The target is a peptidoglycan-binding protein from Streptomyces.

Target sequence: MTTRLGLLAAAVAVITGGLSTTADASPAAATLQYGSQGYGVKCVQEAVNDWAWRTGRGWPLSVDGGFGSGTRTWVKKFQSASGVSADGVVGQQTGNSVLANLQGDSTWRHDCYDYVPSTHG

Starting minibinder sequence: LIAKIKAVIKDIKEAKKLIKKTAKKMKALTKKMKKGPGLPPEADKEKMSALASLYNAYTMIYKLDIAELIALLKQLN

Predicted starting complex, target first:
Amino acid sequence: MTTRLGLLAAAVAVITGGLSTTADASPAAATLQYGSQGYGVKCVQEAVNDWAWRTGRGWPLSVDGGFGSGTRTWVKKFQSASGVSADGVVGQQTGNSVLANLQGDSTWRHDCYDYVPSTHG
Amino acid sequence: LIAKIKAVIKDIKEAKKLIKKTAKKMKALTKKMKKGPGLPPEADKEKMSALASLYNAYTMIYKLDIAELIALLKQLN
């Protein structure tokens, strides 16, 4: 008999701290989409949540760094509201809007530039 | 086969209970988060993220257990 609930008790979120900044300067961050993982995905999730909160849509996403179906659904909503193509893929145009939404977040506005694709350079 | 079906039904019932409990906690936290101006405090954001992760995990387990129950019932004919 498989007890799926018991497997959740062993979930280990090993927080090794944030990613090291010593070698993470990149001229362009990678596209973020269904299946992506990492700090860039956390940045997208936070920006979408900030936008959702400011617009009365609640706090819909777990900021867990995993780009699953829930994240893709809400990225599409965010893209539609931002006037970009609602394809669920965070490229440079969507990334510009992600970073813009983080500017009003005093905790997050300085942490995401290197992890989210944008037209900046 | 019958023992497996009974175990899956038990797991479905427990998953439903955990989904309801988690949703209630998320609703209460949302009310707390709305009391302050602007964006929520970072501690409340982190707590909501953790609750959302649990809600999603329990919902996935519930759906997988429902699918497993259907498959097991088909074996009974």
């Amino acid at each position: 008999m498989t007890t799926r609930l018991g497997l959740l008790a062993a979930a280990v979120a090993v927080i090794t701290g944030g990613l090291s900044t010593t070698a993470d300067a990149s001229p362009a961050a990678a596209t973020l989409q269904y299946g992506s993982q990492g700090y860039g995905v956390k940045c997208v999730q936070e920006a979408v949540n900030d936008w959702a909160w400011r617009t009365g849509r609640g706090w819909p996403l777990s900021v867990d760094g995993g780009f699953g179906s829930g994240t893709r659904t809400w990225v599409k909503k965010f893209q539609s509201a931002s006037g970009v193509s609602a394809d669920g893929v965070v490229g440079q145009q969507t990334g510009n809007s992600v970073l813009a939404n983080l500017q009003g977040d005093s905790t997050w506005r300085h942490d995401c530039y290197d992890y989210v694709p944008s037209t900046h350079g | 086969l019958i023992a497996k079906i009974k175990a899956v039904i038990k797991d479905i019932k427990e998953a439903k209970k955990l989904i309801k409990k988690t949703a209630k906690k998320m609703k209460a936290l949302t009310k707390k988060m709305k009391k302050g101006p602007g964006l929520p405090p970072e501690a409340d954001k982190e707590k909501m993220s953790a609750l959302a992760s649990l809600y999603n995990a329990y919902t996935m387990i519930y759906k997988l257990d429902i699918a497993e129950l259907i498959a097991l019932l088909k074996q009974l004919n």

All structures and outcomes described here are a model's predictions, plausible but not confirmed by measurement.

The first mutant carries S53Q, in the binder's second helix, and ranks about level with the starting design. The model cannot place the starting design on the target with confidence. In the mutant, Gln53 rests against target Asp64, but this brings no clear benefit, so the starting design remains the parent sequence.

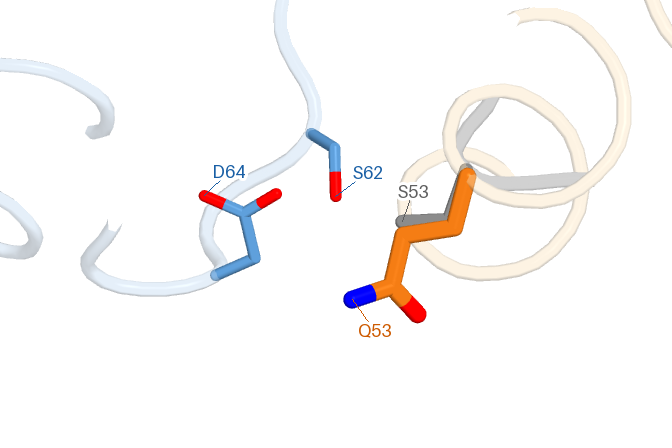
S53Q near target Ser62 and Asp64, with the old side chain in gray, the new one in orange and target residues in blue. Each close-up shows one of several predicted models, with close polar atoms joined by dashes; a bond that most other predictions lack is treated as absent in the text.

E42Y, also in the second helix, ranks lower than the parent sequence. An aromatic ring replaces an acid, but neither version docks reliably, so contacts cannot explain the difference.

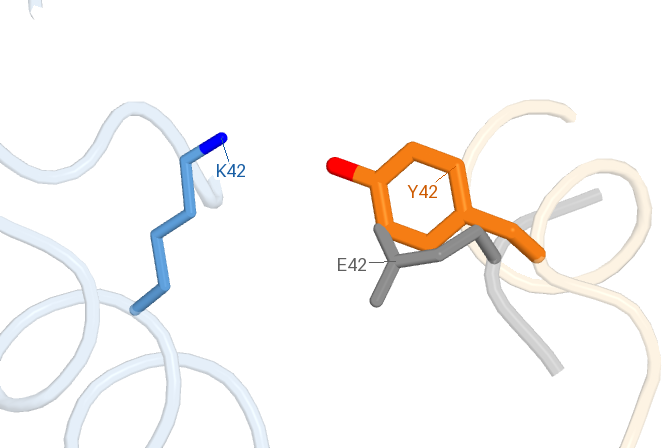
E42Y beside target Lys42, with the old binder laid onto the new pose.

Combining K4Q and A7E in the first helix with Y58F in the second is computed to be unfavorable. The binder becomes more negative and loses a hydroxyl, yet its placement stays uncertain, and no single edit can be blamed.

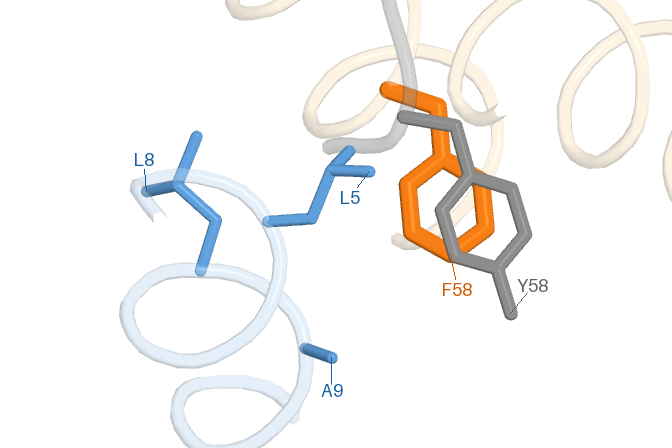
Y58F with target Leu5, Leu8 and Ala9.

With M48I, predicted affinity falls. Beta-branched isoleucine may suit the second helix less well than methionine, though there is no dependable complex in which to check this.

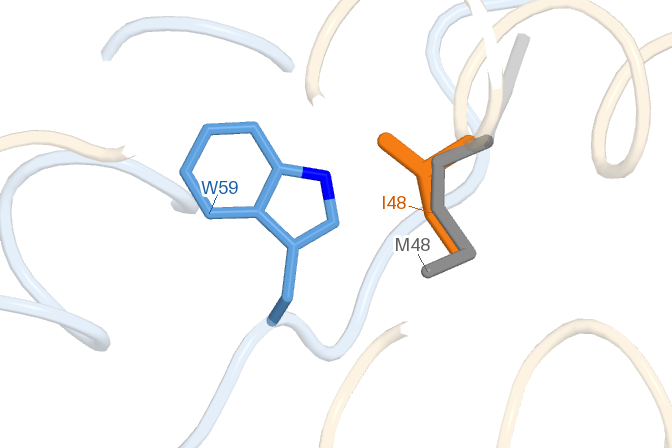
M48I next to target Trp59.

A mutant with S49N, I61T and E68D, all in the second helix, is more likely to bind, by the model, and becomes the parent sequence. A defined complex now appears, in which binder Asn49 hydrogen-bonds to target Trp59, makes a backbone hydrogen bond with Ser62 and lies against Val63. Binder Thr61 and Asp68 make no lasting contact, which suggests, without proving, that the new amide anchors the binder on this target loop.

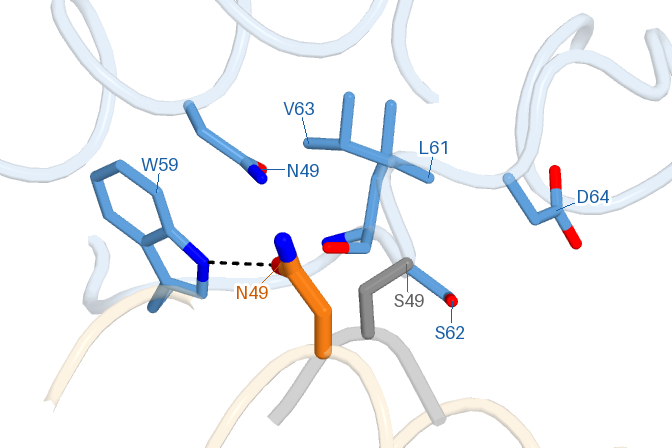
S49N among target Asn49, Trp59, Ser62 and Val63.

N49E sends predicted affinity sharply down. The hydrogen bonds to the target loop disappear along with the defined complex. Glutamate is longer, its carboxylate cannot donate a hydrogen bond, and its charge probably suits this acidic region poorly.

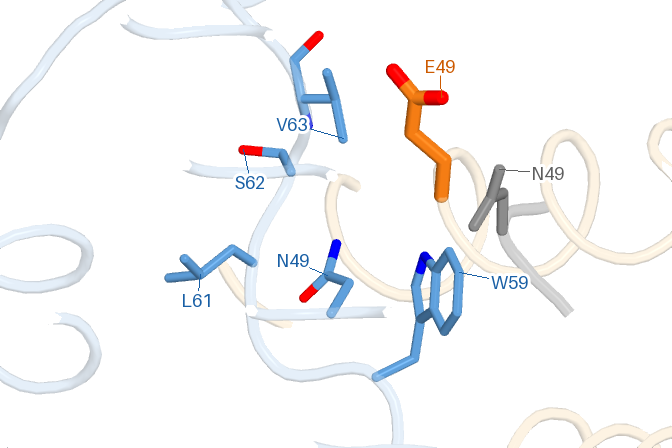
N49E with target Trp59, Leu61, Ser62 and Val63.

L39I, in the loop between the binder's helices, ranks far lower. Leu39 nestles against target Asp50, Arg54 and Asp105, whereas the mutant has no reliable placement. Because the two side chains are equal in size and similarly hydrophobic, the likely issue is where they branch.

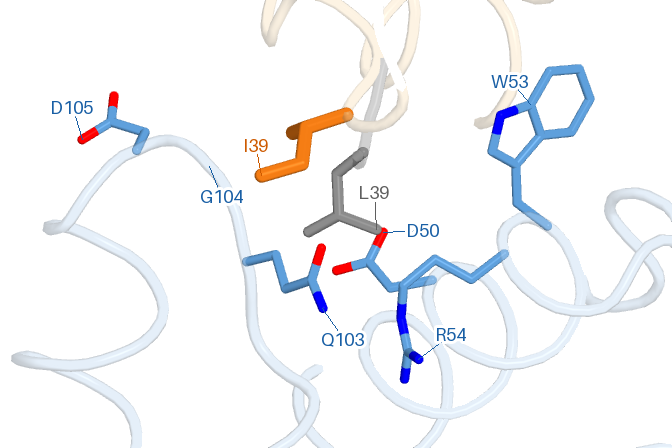
L39I among target Asp50, Trp53, Arg54 and Asp105.

The edit N49I is computed to be strongly unfavorable. Isoleucine has no polar group to take over the amide's bonding to the target loop, and the docking becomes uncertain. Hydrophobic bulk appears to be no substitute here.

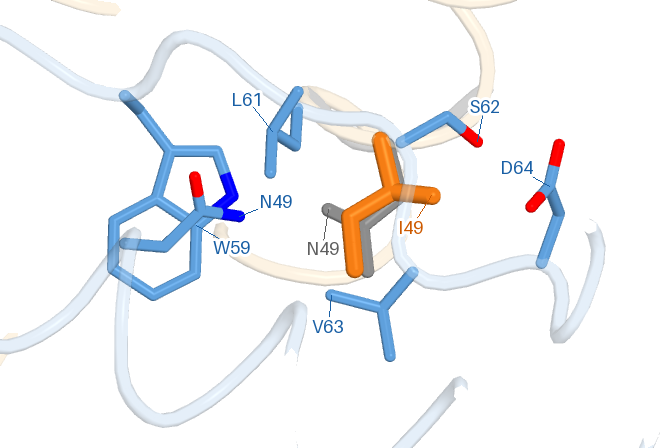
N49I laid onto the earlier design's pose, near target Trp59, Ser62 and Val63.

Predicted affinity is lower for N49S, which restores the starting residue. The defined complex is lost even though binder Thr61 and Asp68 remain, so this reversal isolates a contribution from Asn49. Serine can form hydrogen bonds but may be too short to engage both target Trp59 and Ser62.

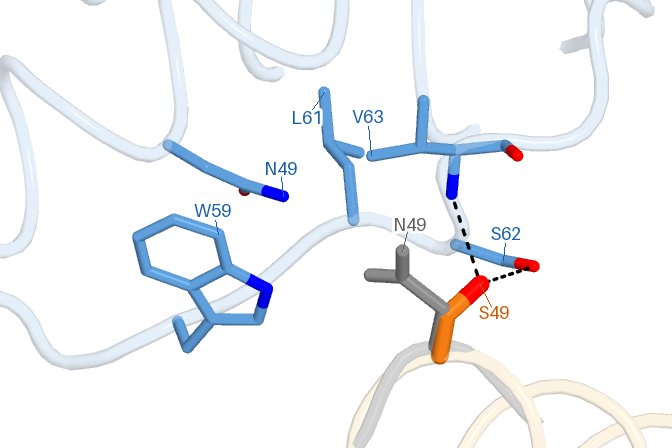
N49S facing target Trp59, Ser62 and Val63.

With E42Q, predicted affinity rises, and this mutant becomes the parent sequence. Binder Glu42 touches target Thr107 but sits close to the like charges of Glu46 and Asp105. Glutamine keeps that contact and a similar shape while presumably relieving the repulsion. Elsewhere, target Arg4 gains a contact with binder Thr61 and a salt bridge with binder Asp65, while binder Pro40 loses touch with target Trp59.

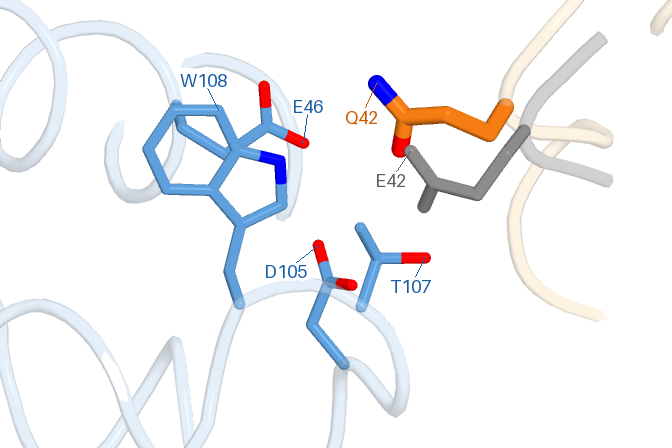
E42Q with target Glu46, Asp105, Thr107 and Trp108.

D11E, in the first helix, leaves predicted affinity essentially unchanged and is not kept. Asp11 only grazes target Met1, Thr2 and Leu5. The longer glutamate settles against Leu5, a contact that seems to add little.

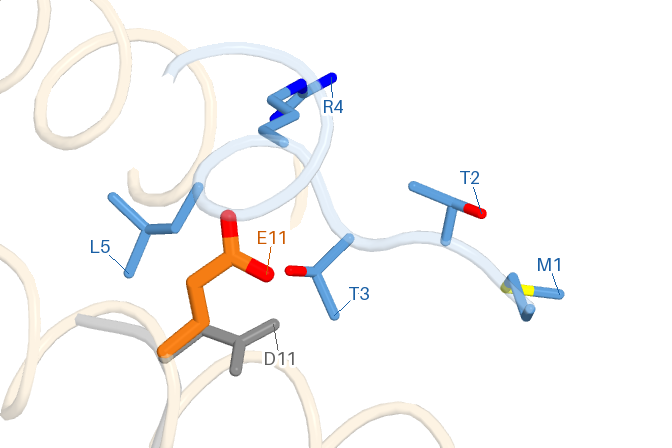
D11E beside target Met1, Thr2 and Leu5.

Together, E14I, L39V and P40N make the binder much less likely to bind, by the model. In the parent sequence, Glu14 of the first helix meets target Leu5, while loop residues Leu39 and Pro40 both lean on target Trp53. The mutant finds no settled position. A shorter side chain at 39 and the loss of proline's rigidity could each disturb the loop, but the three effects cannot be separated.

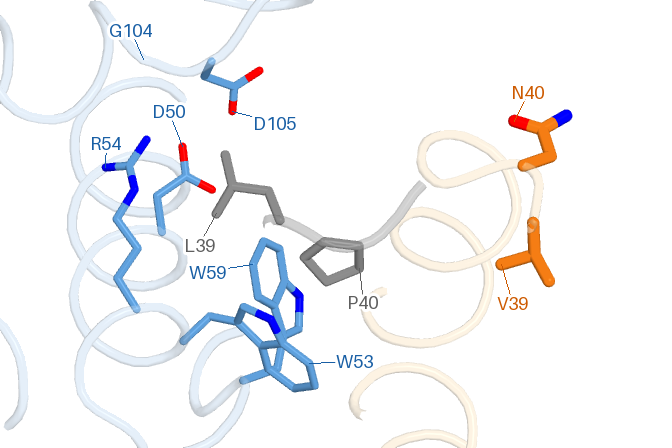
L39V and P40N laid onto the earlier design's pose, near target Asp50, Trp53, Arg54 and Asp105.

The mutant bearing D11E, Q42R and D68E ranks far lower. With the docking now uncertain, neither the contact of binder Gln42 with target Thr107 nor the salt bridge that binder Asp68 makes with target Arg4 in the parent sequence can be traced. D11E alone is neutral, so suspicion falls on the bulky arginine or the lengthened acid at 68.

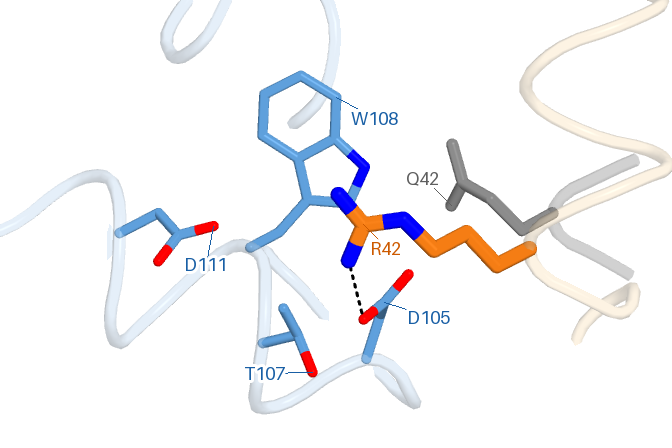
Q42R with target Asp105, Thr107, Trp108 and Asp111.

Q42M on its own gives a much lower predicted affinity. Where glutamine rests on target Thr107, methionine yields no trustworthy complex. An amide probably fits these polar surroundings better than a hydrophobic chain does.

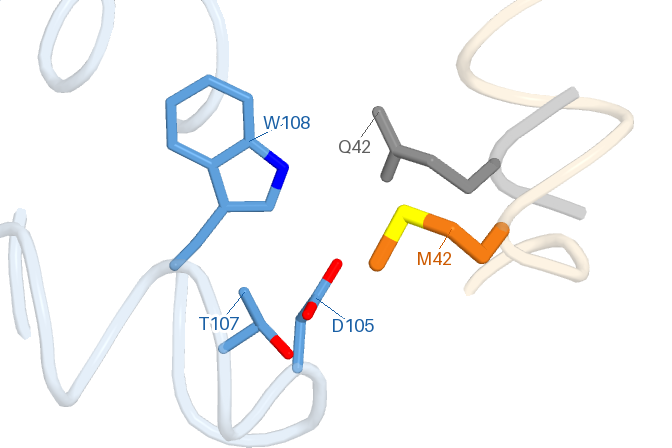
Q42M near target Asp105, Thr107 and Trp108.

The combination of V8I, K45Y and N49D is computed to be highly unfavorable. Binder Val8 has no regular partner, but Lys45, in the second helix, forms salt bridges with target Glu46, Asp50 and Asp105 and lies against Trp59. Tyrosine removes that positive charge while aspartate adds a negative one nearby, and either could explain why the binder no longer docks convincingly.

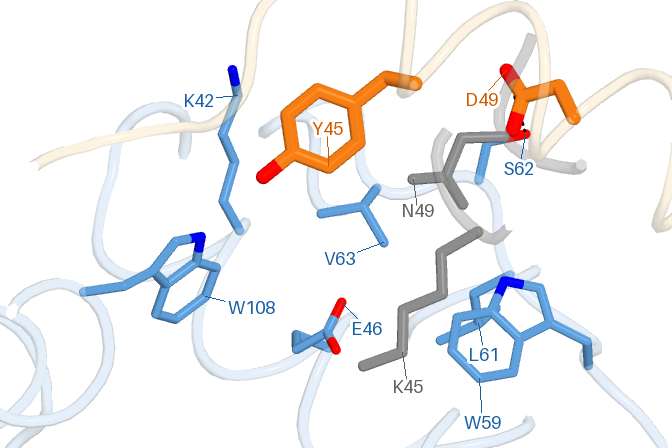
N49D and K45Y with target Glu46, Trp59, Ser62 and Val63.

Predicted affinity falls steeply with N49R. The contacts of binder Asn49 with target Trp59, Ser62 and Val63 give way to an uncertain placement. Arginine can donate hydrogen bonds, but it is probably too long to reproduce the amide's geometry.

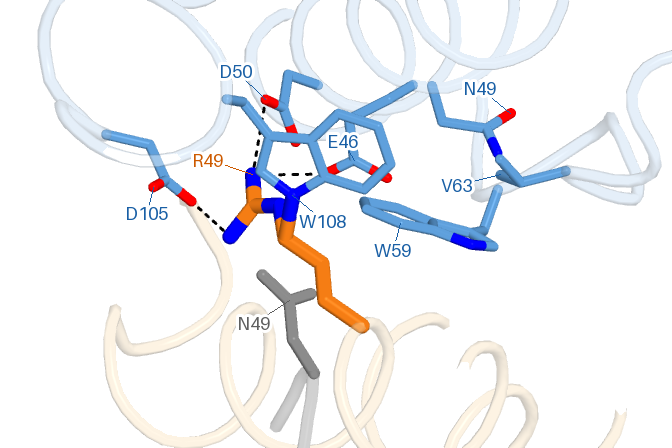
N49R among target Glu46, Asp50, Trp59 and Val63.

A mutant with K45E, N49L and L64I is far less likely to bind, by the model. It points an acid at the target's acidic cluster, removes the amide at 49 and alters binder Leu64, which touches target Arg4 and shares a backbone hydrogen bond with it. No clear complex remains, and any of these edits may contribute.

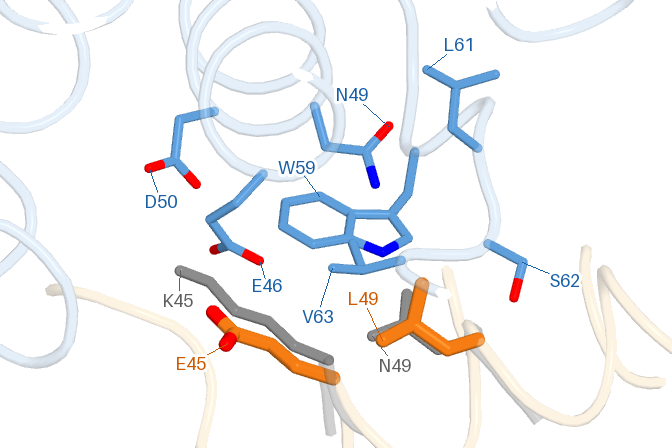
N49L and K45E laid onto the earlier design's pose, near target Glu46, Asp50, Trp59 and Ser62.

A52I, in the second helix, ranks far higher and is carried into the parent sequence. Ala52 reaches only target Ser62, whereas isoleucine also presses against Trp59 and Leu61. The larger side chain probably buries hydrophobic surface on the same loop that binder Asn49 holds from one helical turn away.

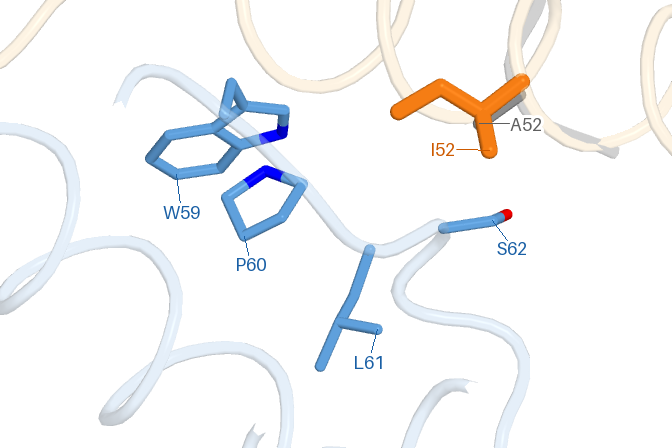
A52I with target Trp59, Pro60, Leu61 and Ser62.

For T30M, in the first helix, predicted affinity is about the same, and the parent sequence stands. Threonine and methionine both lie against target Trp53, and the extra length finds no new partner.

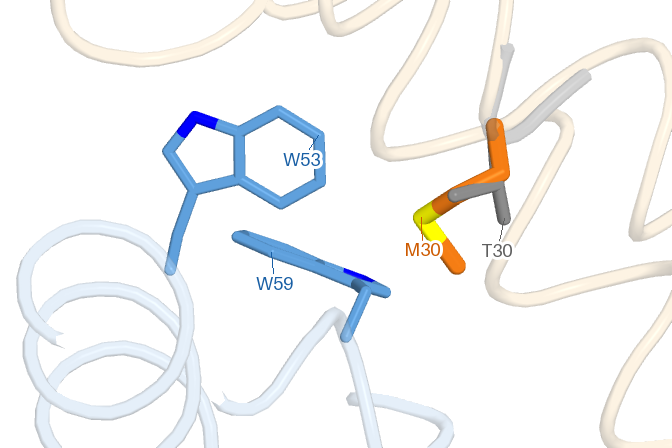
T30M beside target Trp53 and Trp59.

The best design overall carries E42Q, S49N, A52I, I61T and E68D. It ranks far higher than the starting design, and its interface is predicted with confidence.

Final sequence: LIAKIKAVIKDIKEAKKLIKKTAKKMKALTKKMKKGPGLPPQADKEKMNALISLYNAYTMTYKLDIADLIALLKQLN

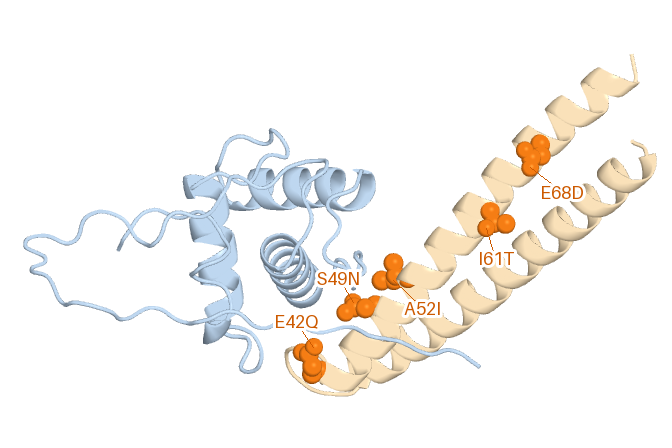
The final complex, with the target in pale blue, the binder in pale orange and side chains that differ from the start as orange spheres.

The predictions favor a binder whose second helix grips the target loop from Trp59 to Val63. Binder position 49 calls for asparagine, whose compact amide outranks serine, glutamate, isoleucine and arginine. Position 52 benefits from a hydrophobic side chain, such as isoleucine, large enough to reach target Trp59 and Leu61. Alongside them, binder Met48 covers target Trp59, and binder Ser53 hydrogen-bonds to target Ser62.

At the target's acidic cluster of Glu46, Asp50 and Asp105, the model favors a neutral, polar glutamine at binder position 42 and appears to favor lysine at 45, although that lysine is changed only together with other residues. Binder Leu39 fits against target Asp50, Arg54 and Asp105. Target Trp53 is held by binder Thr30, Met33, Lys34 and Pro40, with a backbone hydrogen bond from Gly38.

The predictions argue against acids facing the acidic cluster, a hydrophobic replacement at binder position 42, beta-branching at 39 and loss of the amide at 49. Merely lengthening the side chain at 11 or 30 brings no computed gain.